Minibinder variants against an actinomycete methylated-DNA–protein-cysteine methyltransferase

The target was methylated-DNA–protein-cysteine methyltransferase from Actinomycetes, possibly a single domain of the full protein. Its binding site was mostly helical, mixing nonpolar and charged side chains, with loops contributing the rest.

Target sequence: MDEELHERVRAVIGDVPPGKVATYGDIANLAGAPSPRLVGAILAEDGSDLPWHRILRANGTPAPHLAEEQLARLRTEGVLADGQKVDLRVYRWQQEEPEGGLW

Starting binder, a helical design of 79 residues: MSEARRRAVEGLRRNAEATDDPYEREVLERIARKLARAPLEEALELASRFIFHAADMELDEFAELTREFVEEAERKLAQ

Structure prediction before any mutation:
Amino acid sequence: MDEELHERVRAVIGDVPPGKVATYGDIANLAGAPSPRLVGAILAEDGSDLPWHRILRANGTPAPHLAEEQLARLRTEGVLADGQKVDLRVYRWQQEEPEGGLW
Amino acid sequence: MSEARRRAVEGLRRNAEATDDPYEREVLERIARKLARAPLEEALELASRFIFHAADMELDEFAELTREFVEEAERKLAQ
Repeated sequence: MDEELHERVRAVIGDVPPGKVATYGDIANLAGAPSPRLVGAILAEDGSDLPWHRILRANGTPAPHLAEEQLARLRTEGVLADGQKVDLRVYRWQQEEPEGGLW
Repeated sequence: MSEARRRAVEGLRRNAEATDDPYEREVLERIARKLARAPLEEALELASRFIFHAADMELDEFAELTREFVEEAERKLAQ
């Protein structure tokens, strides 16, 4: 399957700009992936050249095992946390849409 | 491979068997195979990335087994 889906997921992740974040669910929705778990698995398998530090859990917290490294990288991009929680209302990436392109 | 690595691989394979999505299963099985066969340094990097990105998985037992492997590998590579 699905080399096109795999590459689409990678492309959407790569589009997250510095200074913004997305959740695993945001990436899945934009890429058409069946679940946030697939996004996480793809990142684990071959996401080392992607901005993985910009991808957060749904509640704005980092993944539990390397939280310090992720937050440090986000800080260099101007994304600040309160404790371990990033305020998604401030930093969540909303991909730009074409003018009048709602469908 | 060490017993810690074997247990981490087995946990990941159980996770792959639990998913209903055939592509997710295929990806998790590829990760398990790489984790089982890679040189220690590559296996450490893969295991660390997988734990890090397993945010929405039900992985409490797998995360524990994989952390044991990661800690063992870090000690060996720090020598």

All structures and outcomes here came from computational prediction, and real binding may differ.

The binder met the target mainly through its second and third helices. Helix 2 lay along target residues R37 to E45, while helix 3 reached from target A44 toward Y24, W52 and the stretch from A63 to Q70. Each mutant was made from the working design, initially the starting binder, and compared with it. Replacements were carried forward only when the mutant came out ahead.

The first mutant combined T to S at position 19 with R to K at position 49. Binder T19, in a loop, had grazed target R37, while R49 in helix 3 had rested on target A44 and hydrogen-bonded to its backbone. The pair was predicted to be neutral. S19 made no lasting contact, and K49 stayed on A44 without the hydrogen bond, a loss perhaps offset by a new bond from binder E24 to the backbone of target L38.

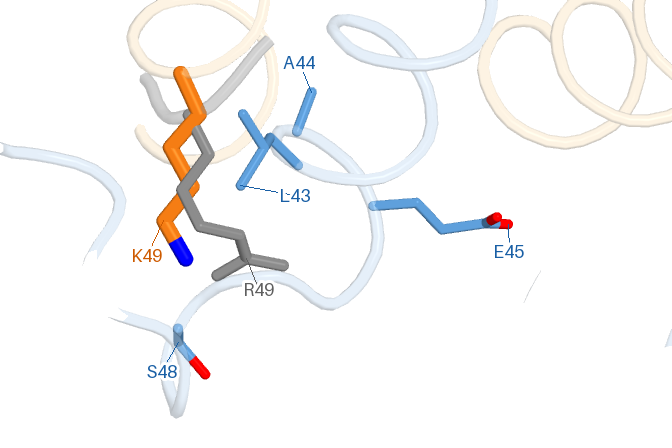
R to K at position 49 near target A44 and E45, with the old side chain gray, the new one orange and target residues blue. Dashes in these pictures mark polar contacts in a single prediction; a bond that most other predictions lack is treated as absent in the text.

E to D at position 24 shortened a helix 2 side chain that formed a salt bridge with target R37 and a hydrogen bond with target S35. Predicted binding was weaker. The mutant could not be placed reliably on the target, but aspartate may have lacked the reach to serve those partners.

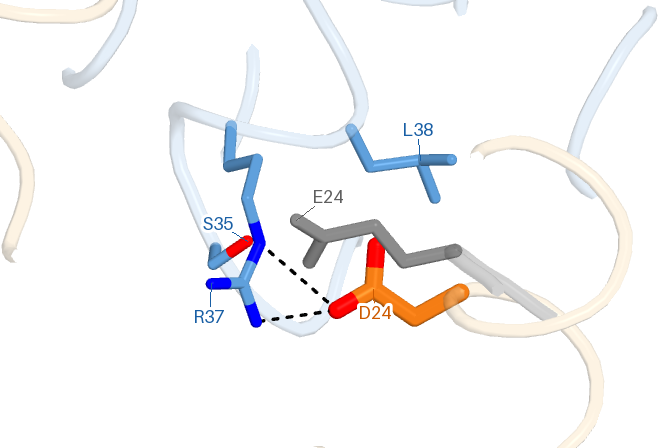
E to D at position 24, with target S35, R37 and L38.

In helix 3, I to S at position 51 replaced a side chain lying against target H65. Predicted affinity was essentially unchanged. Serine had no consistent partner, while binder D56 gained contact with target Y24, so the isoleucine seemed dispensable in this version of the binder.

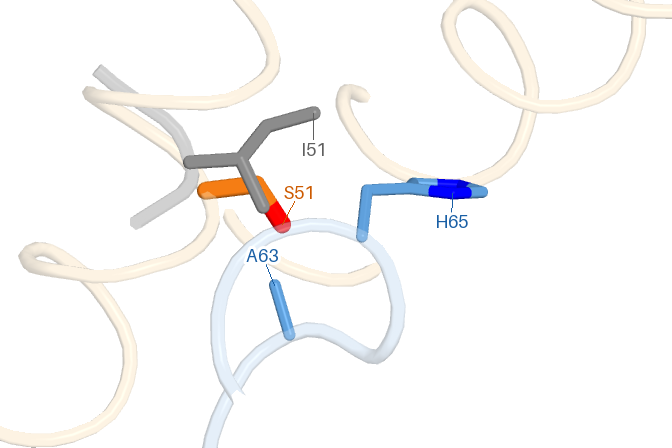
I to S at position 51, with target A63 and H65.

Binder F52 sat among target W52, A63, L66 and Q70. With F to L at position 52, the mutant came out level in the prediction. Leucine lost Q70 but kept the other partners, and its backbone hydrogen-bonded to target Y24. An aromatic ring was apparently unnecessary for occupying this pocket.

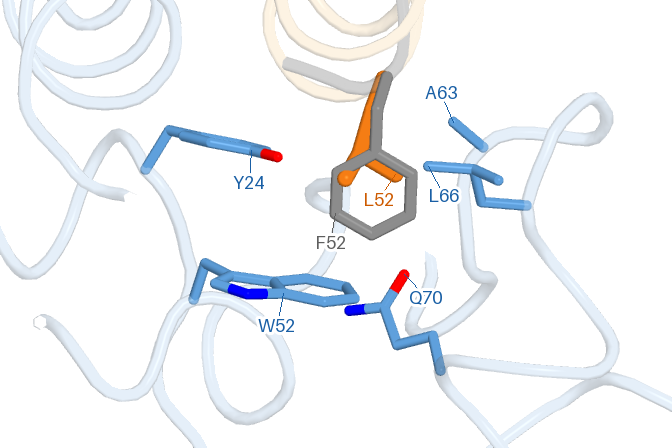
F to L at position 52, among target Y24, W52, A63, L66 and Q70.

R to M at position 30 removed the charge from a helix 2 residue that formed a salt bridge with target E45. The replacement was predicted to be deleterious. No dependable bound structure emerged, though the loss of charge pairing was a plausible cause.

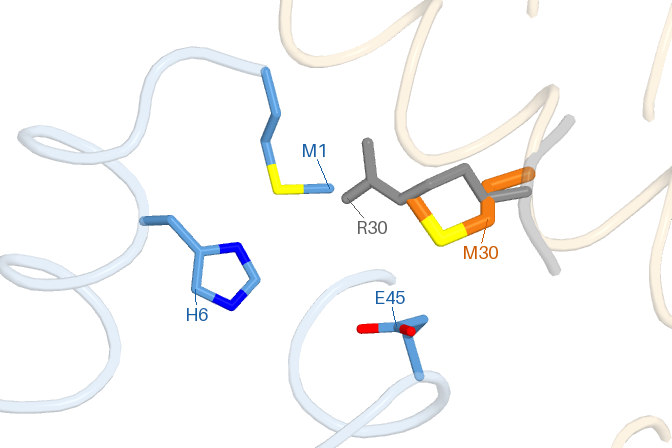
R to M at position 30, with target M1, H6 and E45.

One turn along, K to G at position 34 removed another side chain that formed a salt bridge with target E45. Predicted binding stayed about the same. Glycine made no regular contact, which suggested that binder R30 was the more important partner for that glutamate.

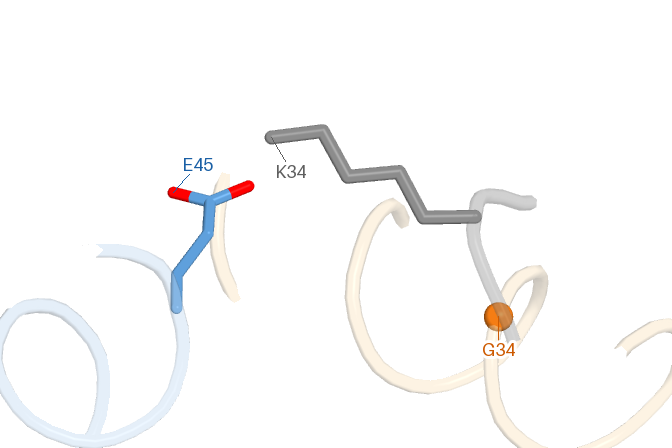
K to G at position 34, near target E45.

F to H at position 52 exchanged the nonpolar ring among target W52, A63, L66 and Q70 for a polar one. Predicted affinity rose, and this mutant became the working design. Histidine still nestled against W52, A63 and L66, and it hydrogen-bonded to Q70 and the backbone of L66. It probably suited the pocket by filling it while also satisfying its polar groups.

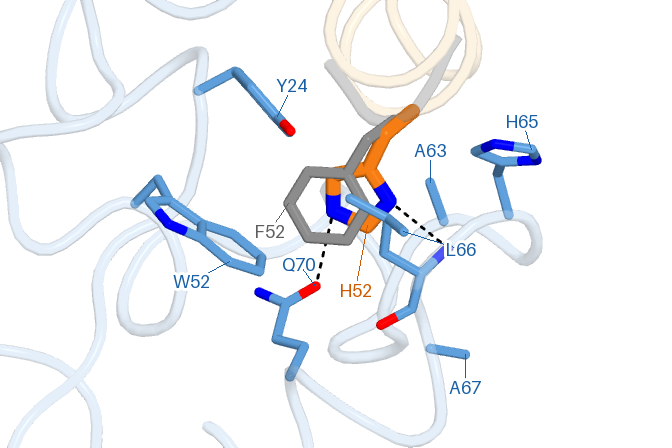
F to H at position 52, among target W52, A63, L66 and Q70.

Next came D to L at position 56, where the aspartate of helix 3 touched target Y24 and R57. The mutant finished even with the working design in the prediction. Leucine kept Y24 and traded R57 for target P36, apparently an exchange of similar value.

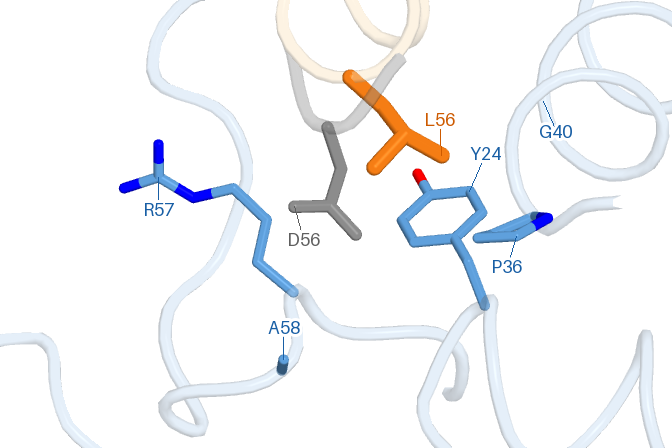
D to L at position 56, with target Y24, P36 and R57.

H to M at position 52 put a flexible chain in place of the ring bonded to target L66 and Q70. This mutant came out behind in the prediction. Like leucine earlier, methionine contacted target W52, A63 and L66 and bonded to target Y24 through its backbone. It lacked histidine's side-chain hydrogen bonds, supporting the idea that they gave histidine its advantage.

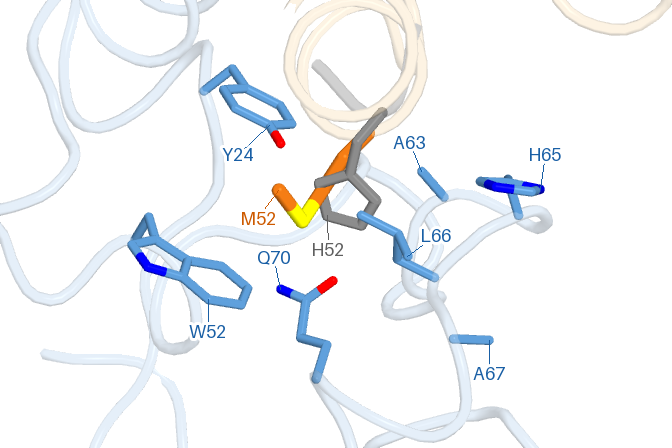
H to M at position 52, among target Y24, W52, L66 and Q70.

Another mutant paired S to N at position 48 with H to I at position 53. Binder S48 had only brushed target H65, whereas H53 had hydrogen-bonded to target Y24 and fitted against G40, L43, A44 and W52. Predicted affinity fell. N48 lightly met target L66, and I53 retained only A44. The lost histidine contacts were the likelier cause, although neither replacement was tested alone.

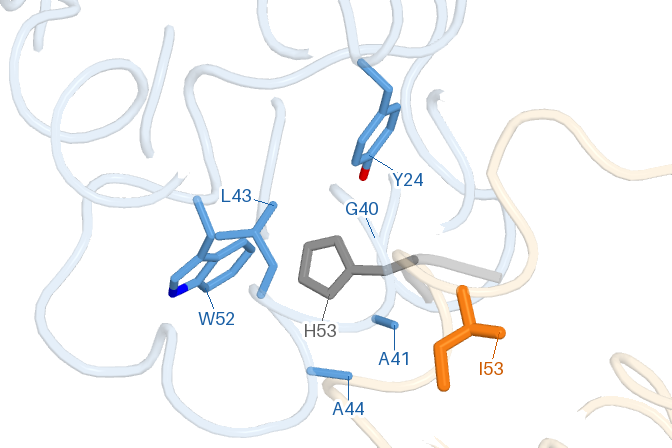
H to I at position 53, with target Y24, G40, L43, A44 and W52.

A to Q at position 55 lengthened a helix 3 residue that just reached target A63 and P64. It was predicted to be beneficial and joined H52 in the working design. Glutamine lay against target Y24, so its extra length may have let it cover surface that alanine could not, though contacts also shifted along helix 2.

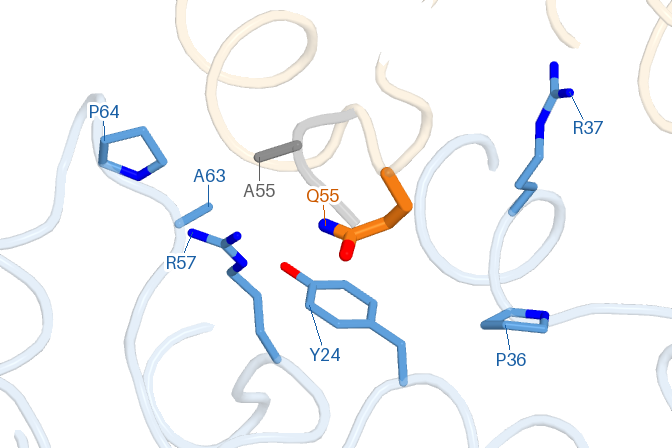
A to Q at position 55, with target Y24, A63 and P64.

Back in helix 2, I to F at position 31 enlarged a side chain resting on target A44 and E45. Predicted binding was much weaker, and the binder's placement became uncertain. The rigid ring may have been too bulky for the space between the binder and target helices.

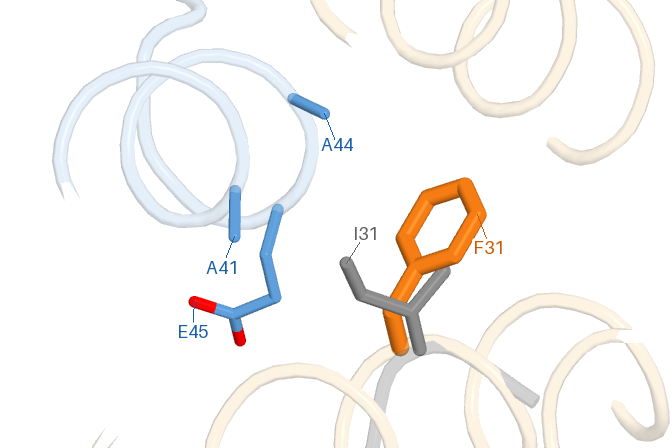
I to F at position 31, with target A41, A44 and E45.

I to A at position 51 trimmed the side chain beside target H65 to a methyl group. The mutant came out far behind in the prediction. Alanine still touched H65, while the distant binder Y23 lost its hold on target H6. Since serine had been tolerated here, small size alone could not explain the result. Position 51 may have mattered more once H52 and Q55 were present.

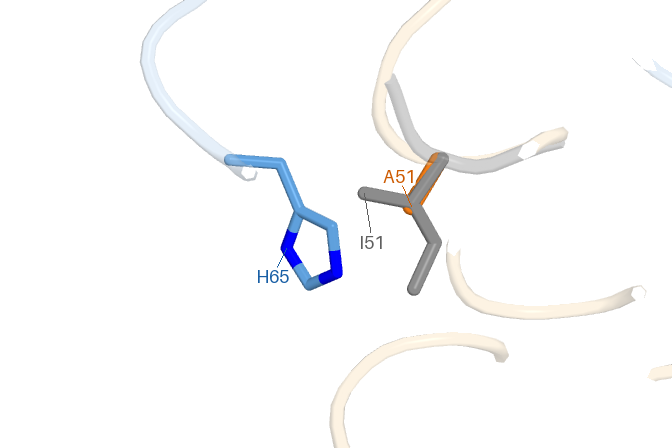
I to A at position 51, beside target H65.

Binder V27 in helix 2 contacted target A41 and E45, and V to L at position 27 extended it by a carbon. Predicted affinity fell sharply. Leucine kept both partners and added target I42, while binder I31 lost target A44. The larger side chain may have disturbed how the helices sat together, but the contacts did not clearly account for so large a drop.

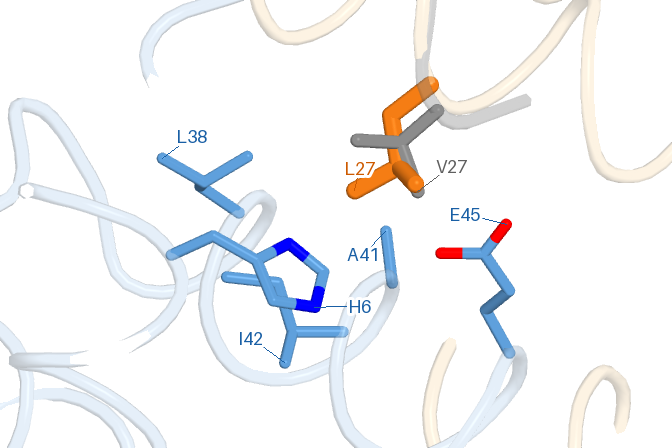
V to L at position 27, with target A41, I42 and E45.

Y to S at position 23 removed a helix 2 ring that touched target D2, H6 and L38 and hydrogen-bonded to H6. The predicted effect was neutral. Serine contacted target M1 and L38, and binder E26 and V27 also engaged M1, possibly making up for the tyrosine.

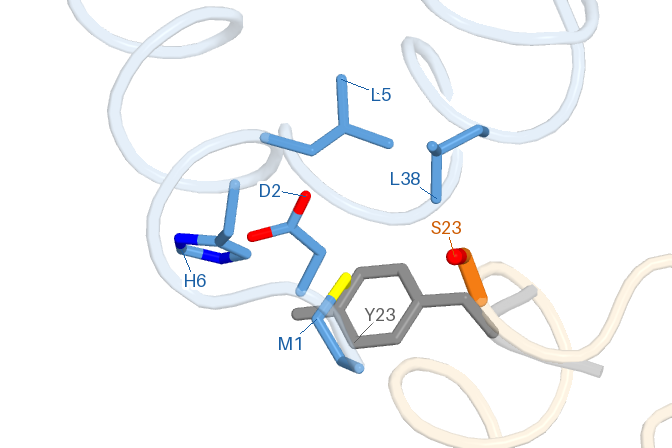
Y to S at position 23, with target M1, D2, H6 and L38.

I to N at position 51 swapped the nonpolar neighbor of target H65 for an amide. The replacement was predicted to be strongly deleterious. Asparagine stayed against H65 and even hydrogen-bonded to it, while binder H53 lost target W52. Together with the alanine result, this suggested that the working design now preferred a sizable nonpolar residue here.

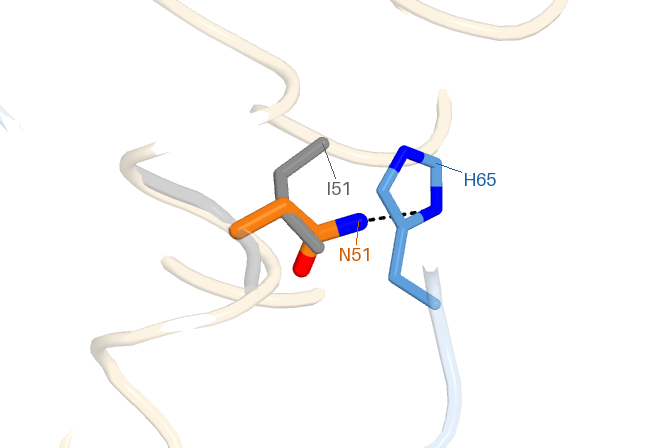
I to N at position 51, beside target H65.

I to L at position 51 was then combined with D to A at position 56. The isoleucine had leaned on target H65, and the aspartate by this stage lay against target R37. Predicted binding was much stronger, and both replacements entered the working design. L51 kept H65, A56 settled against target Y24 and R57, and binder H52 and Q55 both gained contact with H65, with Q55 bonding to its backbone. Helix 3 may have seated better against this target loop, but the gain could not be assigned to either replacement alone.

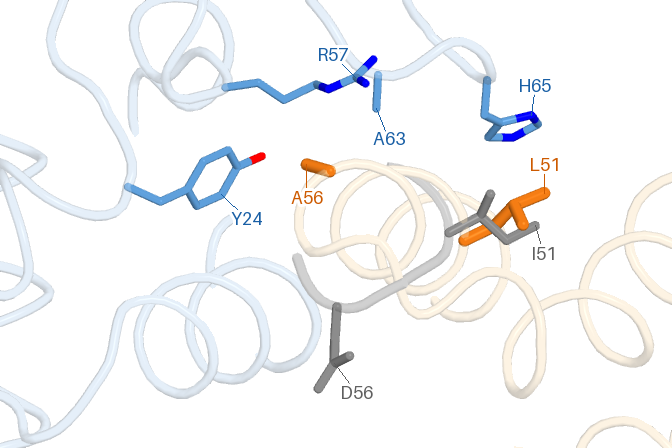
I to L at position 51 and D to A at position 56, with the old binder overlaid on the new pose near target Y24, R57, A63 and H65.

F to L at position 62 altered a helix 4 residue with no sustained contact with the target. The mutant came out ahead in the prediction and was kept. Leucine also stayed clear of the target, and binder I31 and R49 lost some contact with target A44, so the interface did not explain the gain. An effect on the binder's own packing was possible.

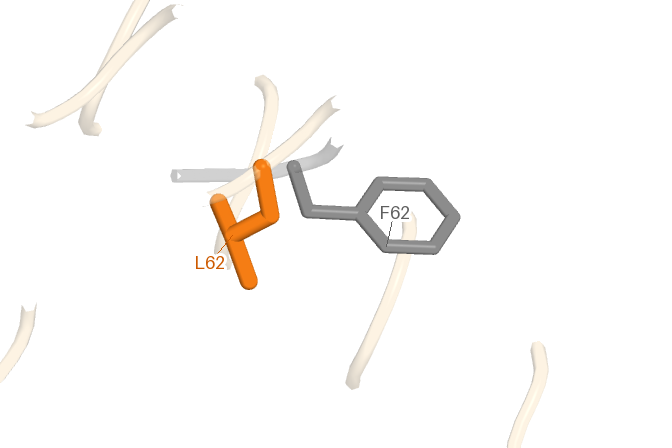
F to L at position 62, with no target residue near enough to be shown.

This last mutant was the best design overall, far ahead of the start in the prediction and with a confidently modelled interface. It carried L51, H52, Q55, A56 and L62.

Final sequence: MSEARRRAVEGLRRNAEATDDPYEREVLERIARKLARAPLEEALELASRFLHHAQAMELDELAELTREFVEEAERKLAQ

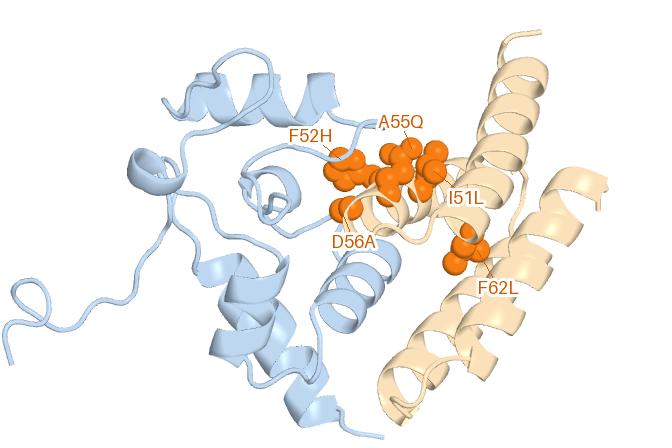
The final complex, with the target pale blue, the binder pale orange and side chains that differ from the start as orange spheres.

On helix 3, the predictions favored histidine at binder position 52, combining packing with hydrogen bonds to target L66 and Q70, and probably histidine at 53, bonded to target Y24. Around them they favored glutamine at 55 and the pairing of leucine at 51 with alanine at 56, which together covered target H65, Y24 and R57. With H52 and Q55 present, alanine and asparagine at 51 were best avoided. Away from the interface, leucine was preferred to phenylalanine at 62.

On helix 2, the predictions favored long charged side chains, with glutamate at 24 for target R37 and arginine at 30 for target E45. They also favored the compact, branched valine at 27 and isoleucine at 31, where the larger replacements were heavily penalized. Binder Y23 and K34 each tolerated a much smaller residue, so their hydrogen bond and salt bridge appeared to contribute little to predicted binding.